# Nanobody variants against a thioredoxin domain-containing protein

The surface covered by the binder lay on a thioredoxin domain-containing protein from Heterotrichida. It combined aromatic and acidic loop residues with the hydrophobic and lysine side chains of a neighbouring helix. The binder was a 112-residue nanobody, numbered here sequentially along its chain.

Target sequence: MAFLGKILHSKAGNVSTSILSFKSPLLLYFSASWCPPCRSFTPILSEFYTKVNTPKKQCEIIFSTFDETKNDFDDYYEKMPWLTIPFEDKDIVINLAKKFEIESIPTLVLIDEKGNALSKSCRHEVTNKGVEALYSFKLLLSKN

Starting binder: EVQLVESGGGLVQAGGSLRLSCVASGIDELSKQAAWYRQPPGNERDWVATIFNDDTYYADSVKGRFTVSRDNAKNTLYLQMNSLEPEDTATYYCWDLFNRIWGQGTLVTVSS

The predicted pose of the binder on its target:
Amino acid sequence: MAFLGKILHSKAGNVSTSILSFKSPLLLYFSASWCPPCRSFTPILSEFYTKVNTPKKQCEIIFSTFDETKNDFDDYYEKMPWLTIPFEDKDIVINLAKKFEIESIPTLVLIDEKGNALSKSCRHEVTNKGVEALYSFKLLLSKN
Amino acid sequence: EVQLVESGGGLVQAGGSLRLSCVASGIDELSKQAAWYRQPPGNERDWVATIFNDDTYYADSVKGRFTVSRDNAKNTLYLQMNSLEPEDTATYYCWDLFNRIWGQGTLVTVSS
Repeated sequence: MAFLGKILHSKAGNVSTSILSFKSPLLLYFSASWCPPCRSFTPILSEFYTKVNTPKKQCEIIFSTFDETKNDFDDYYEKMPWLTIPFEDKDIVINLAKKFEIESIPTLVLIDEKGNALSKSCRHEVTNKGVEALYSFKLLLSKN
Repeated sequence: EVQLVESGGGLVQAGGSLRLSCVASGIDELSKQAAWYRQPPGNERDWVATIFNDDTYYADSVKGRFTVSRDNAKNTLYLQMNSLEPEDTATYYCWDLFNRIWGQGTLVTVSS
């Protein structure tokens, strides 16, 4: 878990990275408020997240911001129901972006417990399949 | 060491144009994400424009007036500013995401 740091933020407070489960899909969401395609995708991803996690939690999403100012980050994160890497942990986000060779945003990455990318095209799955994308993510997770 | 140096600022009348440059040294090329920010007198830095690969993004206040571009052969980021308004008065900074560095800034003053 060192690649995610020790603490994540949620709408309900801080969360230790030690509680993250890799038996269910865990996705990293690279995004920024200055990016119009990101602003269009975030509500789609929010609907996916809410539907697949009701009534039982079946996946987790962690926001990794490319916003440079705290105000832009805070305003944008208000629209998101999932976890986030703390804004102050910019080095964690940059190291993840380099590791996964992030070439565009929005990008949604399915990761395993070792921090390997199982898929970097999860945005397309969510956009095209809605809630059924969850089964694609579970299948990738079971094969590793 | 990696450095970014902005230039091209100055005093200009409202309605005028300026072209800012940001030259990078100590790296082979600018990262895939580079941006312009500005800090009006007595205020926080505000985002102005970003270039990410071949895509460009602009703050609403500058859309249609400002153009960001880069020349990888010269390791330079540009900001073309047209139809300048007094509200554009600020110190302009270039910023590179993956190197996490700011330039020293260049002052733009737009007089009415």

All structures and binding changes were computed, and none was confirmed by measurement. Each candidate was built on, and compared with, the best design so far, termed the reference.

## 1. K32->L and Q33->F

In the binder's CDR1, K32 formed a salt bridge with target E103, while Q33 had no steady contact. With K32->L and Q33->F, the model suggested binding much as before, and the reference stayed. L32 only grazed target I102 and E103, F33 packed against target W34 and F66, and binder F52 gained contact with target I102. The added packing may have offset the lost salt bridge.

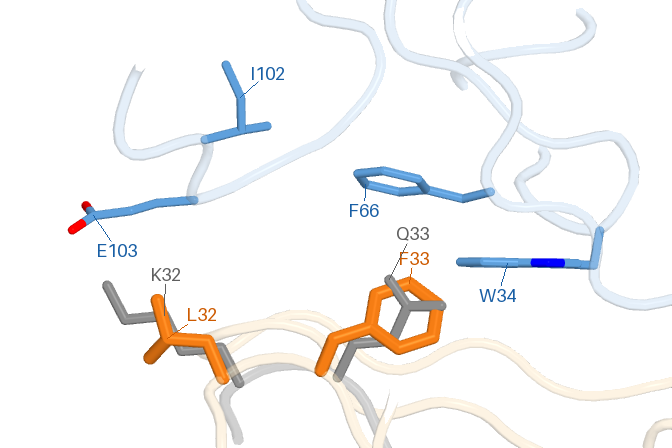
Q33->F and K32->L beside target W34, F66, I102 and E103, with old side chains gray, new ones orange and target residues blue. Throughout, dashed lines are the polar contacts of just the one model drawn; the description keeps to bonds found in a majority of the models.

## 2. Y57->F and F98->Y

Binder Y57 (CDR2) lay against target W34, C35 and P36; F98 (CDR3) covered target I94, A97 and K98, with a backbone hydrogen bond to the lysine. The predicted verdict on Y57->F and F98->Y was greatly reduced binding, and both were discarded. No reliable pose emerged. Removing one hydroxyl or adding another beside hydrophobic residues could have been responsible.

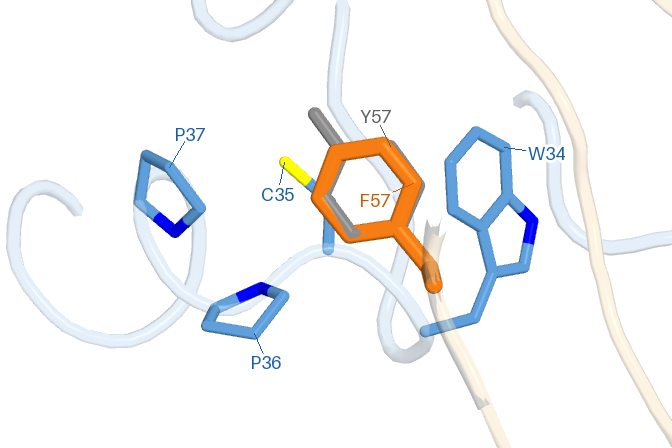
Y57->F overlaid on the reference pose, near target W34, C35, P36 and P37.

## 3. Y57->K and L97->I

Binder Y57 rested on target W34 to P36, and L97 (CDR3) on target F66 and I94. For Y57->K and L97->I, the computed result was far poorer binding, so neither was kept. The binder could not be placed confidently. Lysine probably substituted poorly for a ring, although isoleucine's different branching may also have mattered.

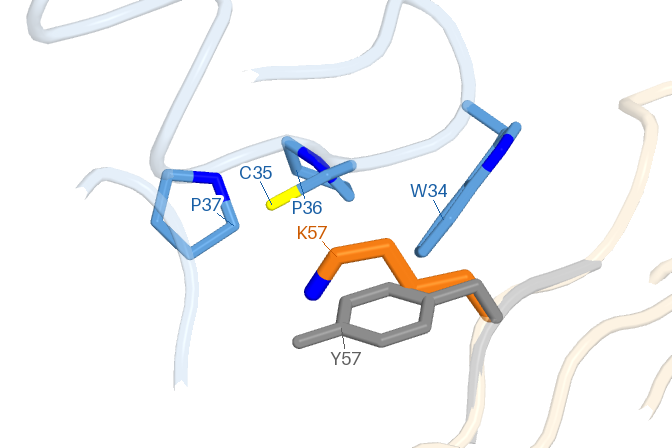
Y57->K overlaid on the reference pose, near target W34, C35, P36 and P37.

## 4. K32->H, F52->N and L97->V

Binder K32 paired with target E103, F52 (CDR2) contacted target F66 and E103 to I105, and L97 met target F66 and I94. Together, K32->H, F52->N and L97->V were predicted to destabilize the complex severely and were rejected. The pose was unresolved, plausibly because two hydrophobic side chains shrank as a charge pair weakened.

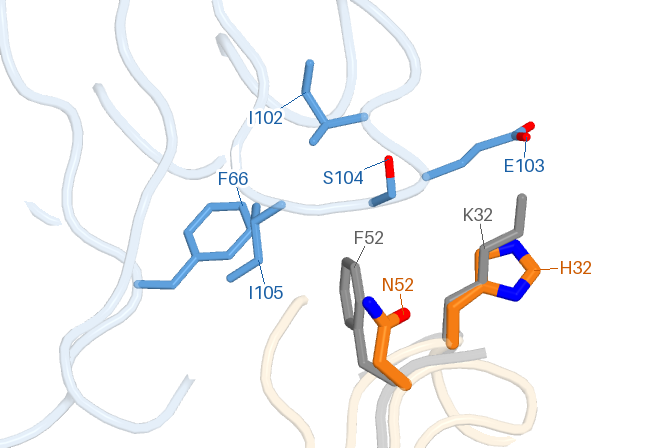
F52->N and K32->H overlaid on the reference pose, near target F66 and I102 to I105.

## 5. K32->D, T50->S and L97->F

Binder K32 bridged to target E103, T50 (CDR2) touched target W34, and L97 lay on target F66 and I94. With K32->D, T50->S and L97->F, the binder was expected to bind far less avidly, and the reference stood. No dependable arrangement was found. Aspartate may have repelled target E103, but the lost methyl and bulkier ring were also possible causes.

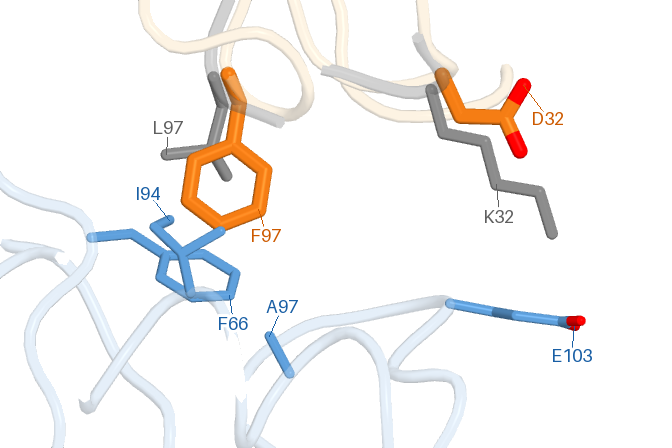
L97->F and K32->D overlaid on the reference pose, near target F66, I94, A97 and E103.

## 6. K32->L and L97->N

Binder K32 held its salt bridge to target E103, and L97 packed against target F66 and I94. The computed verdict on K32->L and L97->N was improved binding, making this the reference.

L32 brushed target I102, and N97 lightly touched target F66, E68 and K90. Binder Q33 and Y37 gained hydrogen bonds to target E68, and Q33 another to the target F66 backbone. Binder F98 lost its packing on target K98, as did binder W102 on target E68. A more polar setting for that glutamate may have outweighed these losses, though neither change was tested alone.

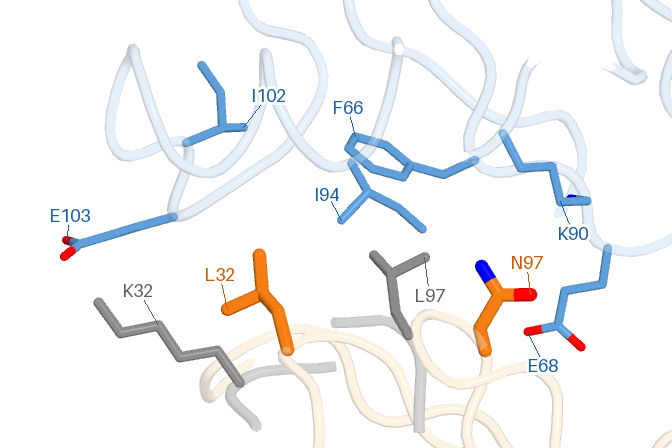
L97->N and K32->L beside target F66, E68, K90, I94, I102 and E103.

## 7. L32->Q and T50->M

Binder L32 grazed target I102, while T50 sat against target W34. For L32->Q and T50->M, the prediction was much poorer binding, and neither was retained. No credible pose resulted. Since serine had also accompanied a steep decline, position 50 may have required threonine's particular shape.

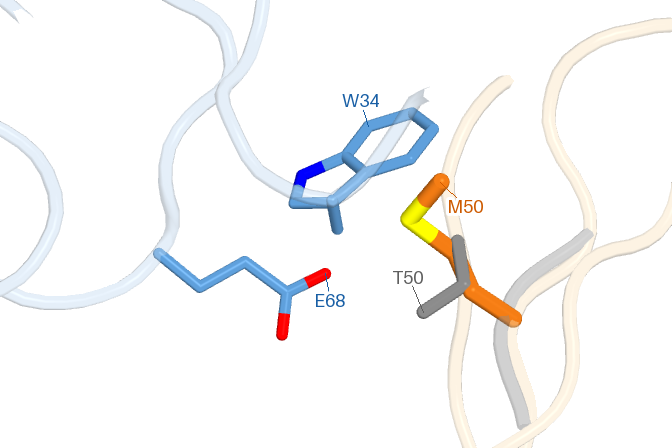
T50->M overlaid on the reference pose, near target W34 and E68.

## 8. N53->G and N97->F

Binder N53 (CDR2) packed on target E103 and hydrogen-bonded to its backbone; N97 skimmed target F66, E68 and K90. N53->G and N97->F destabilized the modelled complex and were dropped. G53 made no steady contact, F97 packed against target F66 and E68, and binder W95 gained a hydrogen bond to that glutamate. A nonpolar ring may have suited the carboxylate poorly, though a backbone hydrogen bond was also lost.

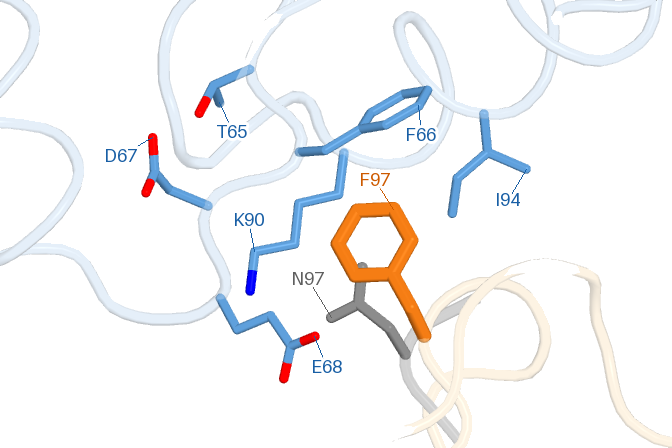
N97->F beside target F66, E68, K90 and I94.

## 9. Q33->F and N53->G

Binder Q33 hydrogen-bonded to target E68 and the F66 backbone, and N53 to the target E103 backbone. With Q33->F and N53->G, the binder was predicted to bind more avidly, and it became the reference.

F33 packed against target W34 and F66, while G53 scarcely reached target E103. Binder N97 gained a hydrogen bond to target E68 as Y37 lost one, and binder F52 lost contact with target W34. Aromatic packing may have paid off once asparagine could satisfy the glutamate, which would fit the lack of gain in candidate 1, but glycine's contribution could not be separated.

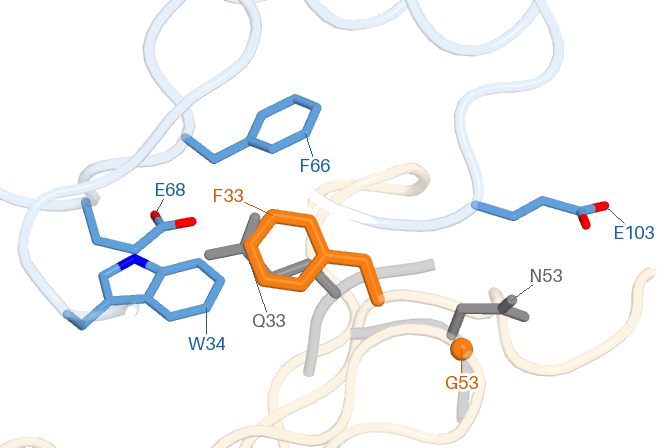
Q33->F and N53->G beside target W34, F66, E68 and E103.

## 10. Y57->V and F98->L

Binder Y57 covered target W34 to P36, and F98 covered target F66, I94 and A97. The modelled verdict on Y57->V and F98->L was sharply reduced binding, so the reference remained. Placement was uncertain; the smaller aliphatic side chains probably could not cover the same surfaces.

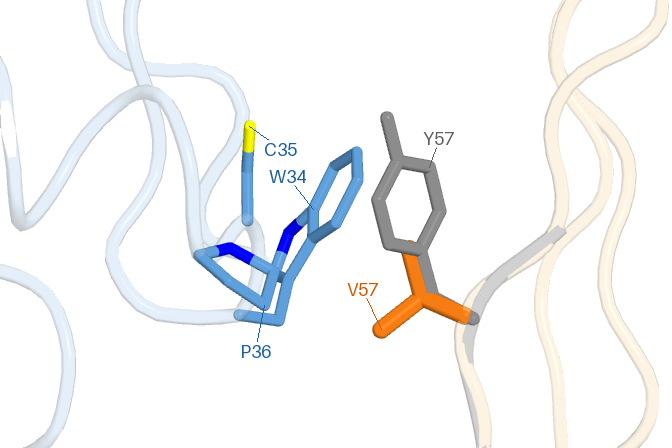
Y57->V overlaid on the reference pose, near target W34, C35 and P36.

## 11. Y57->M and W95->Y

Binder Y57 lay on target W34 to P36, whereas W95 (CDR3) hardly touched target E68. For Y57->M and W95->Y, the computation gave far poorer binding, and both were abandoned. No trustworthy pose appeared. Like the other replacements at 57, methionine lacked tyrosine's combination of ring and hydroxyl, a possible common cause.

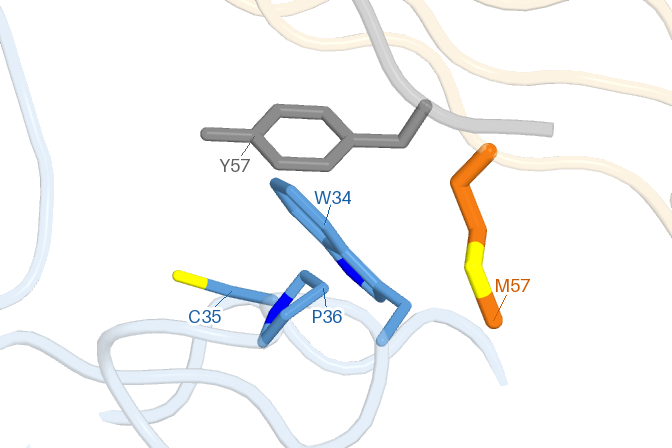
Y57->M beside target W34, C35 and P36.

## 12. G53->L, D55->N and W95->A

Binder G53, D55 (CDR2) and W95 made only glancing contact with target E103, S104 and E68, respectively. G53->L, D55->N and W95->A were predicted to destabilize the complex greatly and were not kept. No convincing pose formed, which such faint contacts did not explain. The changes may have disturbed the binder's own loops.

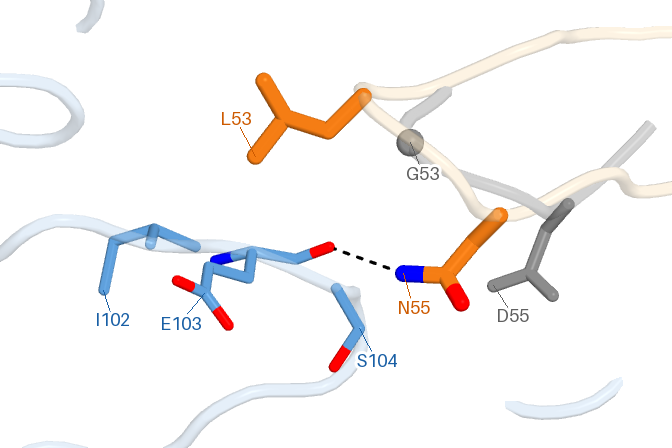
G53->L and D55->N beside target I102, E103 and S104.

## 13. E29->G, L30->R and A34->L

Binder E29, L30 and A34, all in CDR1, had no steady target contact. With E29->G, L30->R and A34->L, the binder was expected to bind more avidly, and it replaced the reference. Only R30 reached the target, brushing E103, so contacts explained little. A more positive loop near that glutamate, or a change in loop shape, may have helped.

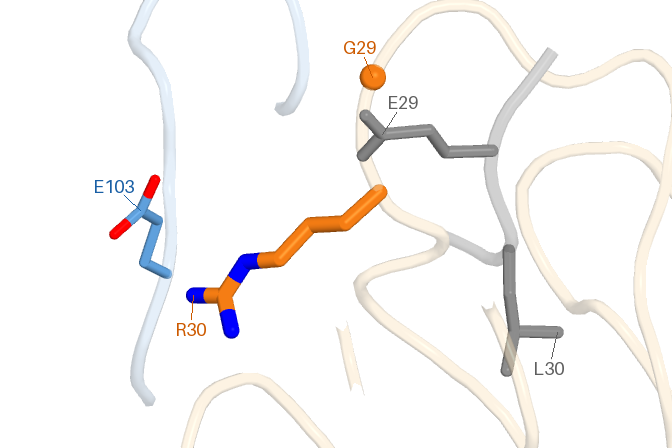
L30->R and E29->G near target E103, with the earlier binder overlaid on the new pose.

## 14. F52->V and F98->I

Binder F52 spanned target F66 and I102 to I105, and F98 spanned target F66, I94, A97 and K98. The predicted verdict on F52->V and F98->I was greatly reduced binding, leaving the reference in place. The pose could not be established, suggesting that hydrophobicity alone did not replace at least one of these rings.

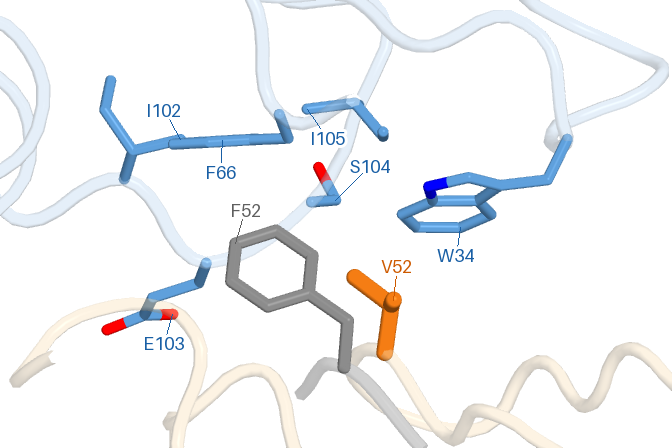
F52->V beside target W34, F66 and I102 to I105.

## 15. F52->Q and N97->V

Binder F52 lay across target F66 and I102 to I105, while N97 hydrogen-bonded to target E68. For F52->Q and N97->V, the computed result was poorer binding, and both were set aside.

The pose shifted: Q52 contacted target S104 and hydrogen-bonded to the I105 backbone, and V97 packed on target W34 and F66. Binder F33, Y37 and W47 found new contacts, but L32, F33 and Y57 lost their packing on target E103, F66 and W34, respectively. The rearrangement apparently did not compensate for the missing ring and glutamate partner.

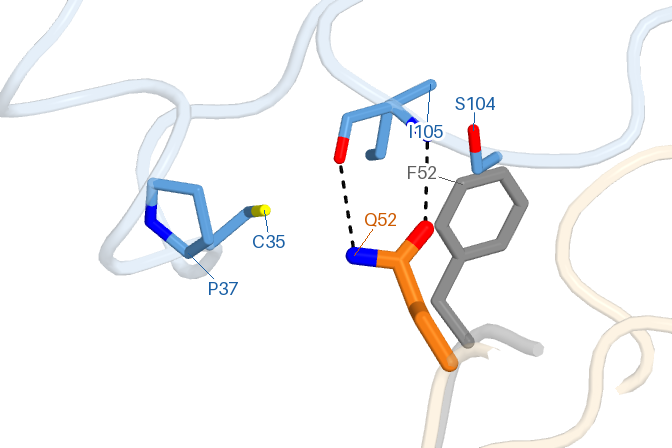
F52->Q near target C35, P37, S104 and I105, with the earlier binder overlaid on the new pose.

## 16. D55->L, F98->L and R100->Y

Binder D55 grazed target S104, and F98 covered target F66, I94, A97 and K98. Binder R100 (CDR3) formed a salt bridge with target E68 and packed on I94, near the like-charged K90. D55->L, F98->L and R100->Y severely destabilized the modelled complex and were rejected. No clear pose was obtained, perhaps because a ring and a salt bridge disappeared together.

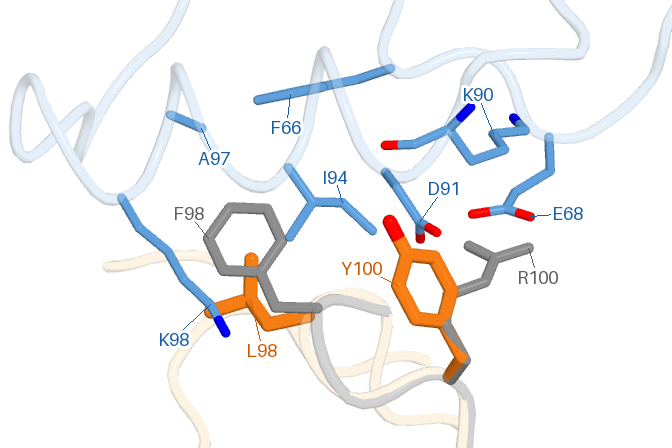
R100->Y and F98->L overlaid on the reference pose, near target F66, E68, K90, I94, A97 and K98.

## What the predictions favored

Candidate 13 was best overall, with a confidently modelled interface and far better predicted binding than the start. It carried E29->G, L30->R, K32->L, Q33->F, A34->L, N53->G and L97->N.

Final binder: EVQLVESGGGLVQAGGSLRLSCVASGIDGRSLFLAWYRQPPGNERDWVATIFGDDTYYADSVKGRFTVSRDNAKNTLYLQMNSLEPEDTATYYCWDNFNRIWGQGTLVTVSS

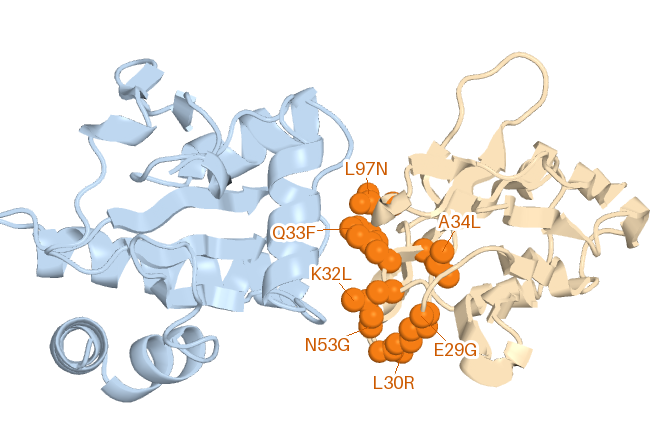
The final complex, with the target pale blue, the binder pale orange and side chains differing from the start as orange spheres.

The predictions favored aromatic coverage of the target's nonpolar patches: binder F33 on target W34 and F66, F52 on target F66 and I102 to I105, Y57 on target W34 to P36, and F98 on target F66, I94, A97 and K98. Compact T50 completed the packing on target W34. Target E68 appeared to suit polar partners, namely a hydrogen bond from binder N97 and a salt bridge from R100, whereas target E103 could do without its salt bridge, with binder L32 packed against it.

Because changes always came in groups, individual preferences remained inferences. On that evidence, the predictions argued against replacing the binder's rings at 52, 57 and 98, even conservatively, against resizing T50, and against exchanging N97 for a hydrophobic residue. They also advised caution at D55 and W95, despite their slight contact with the target.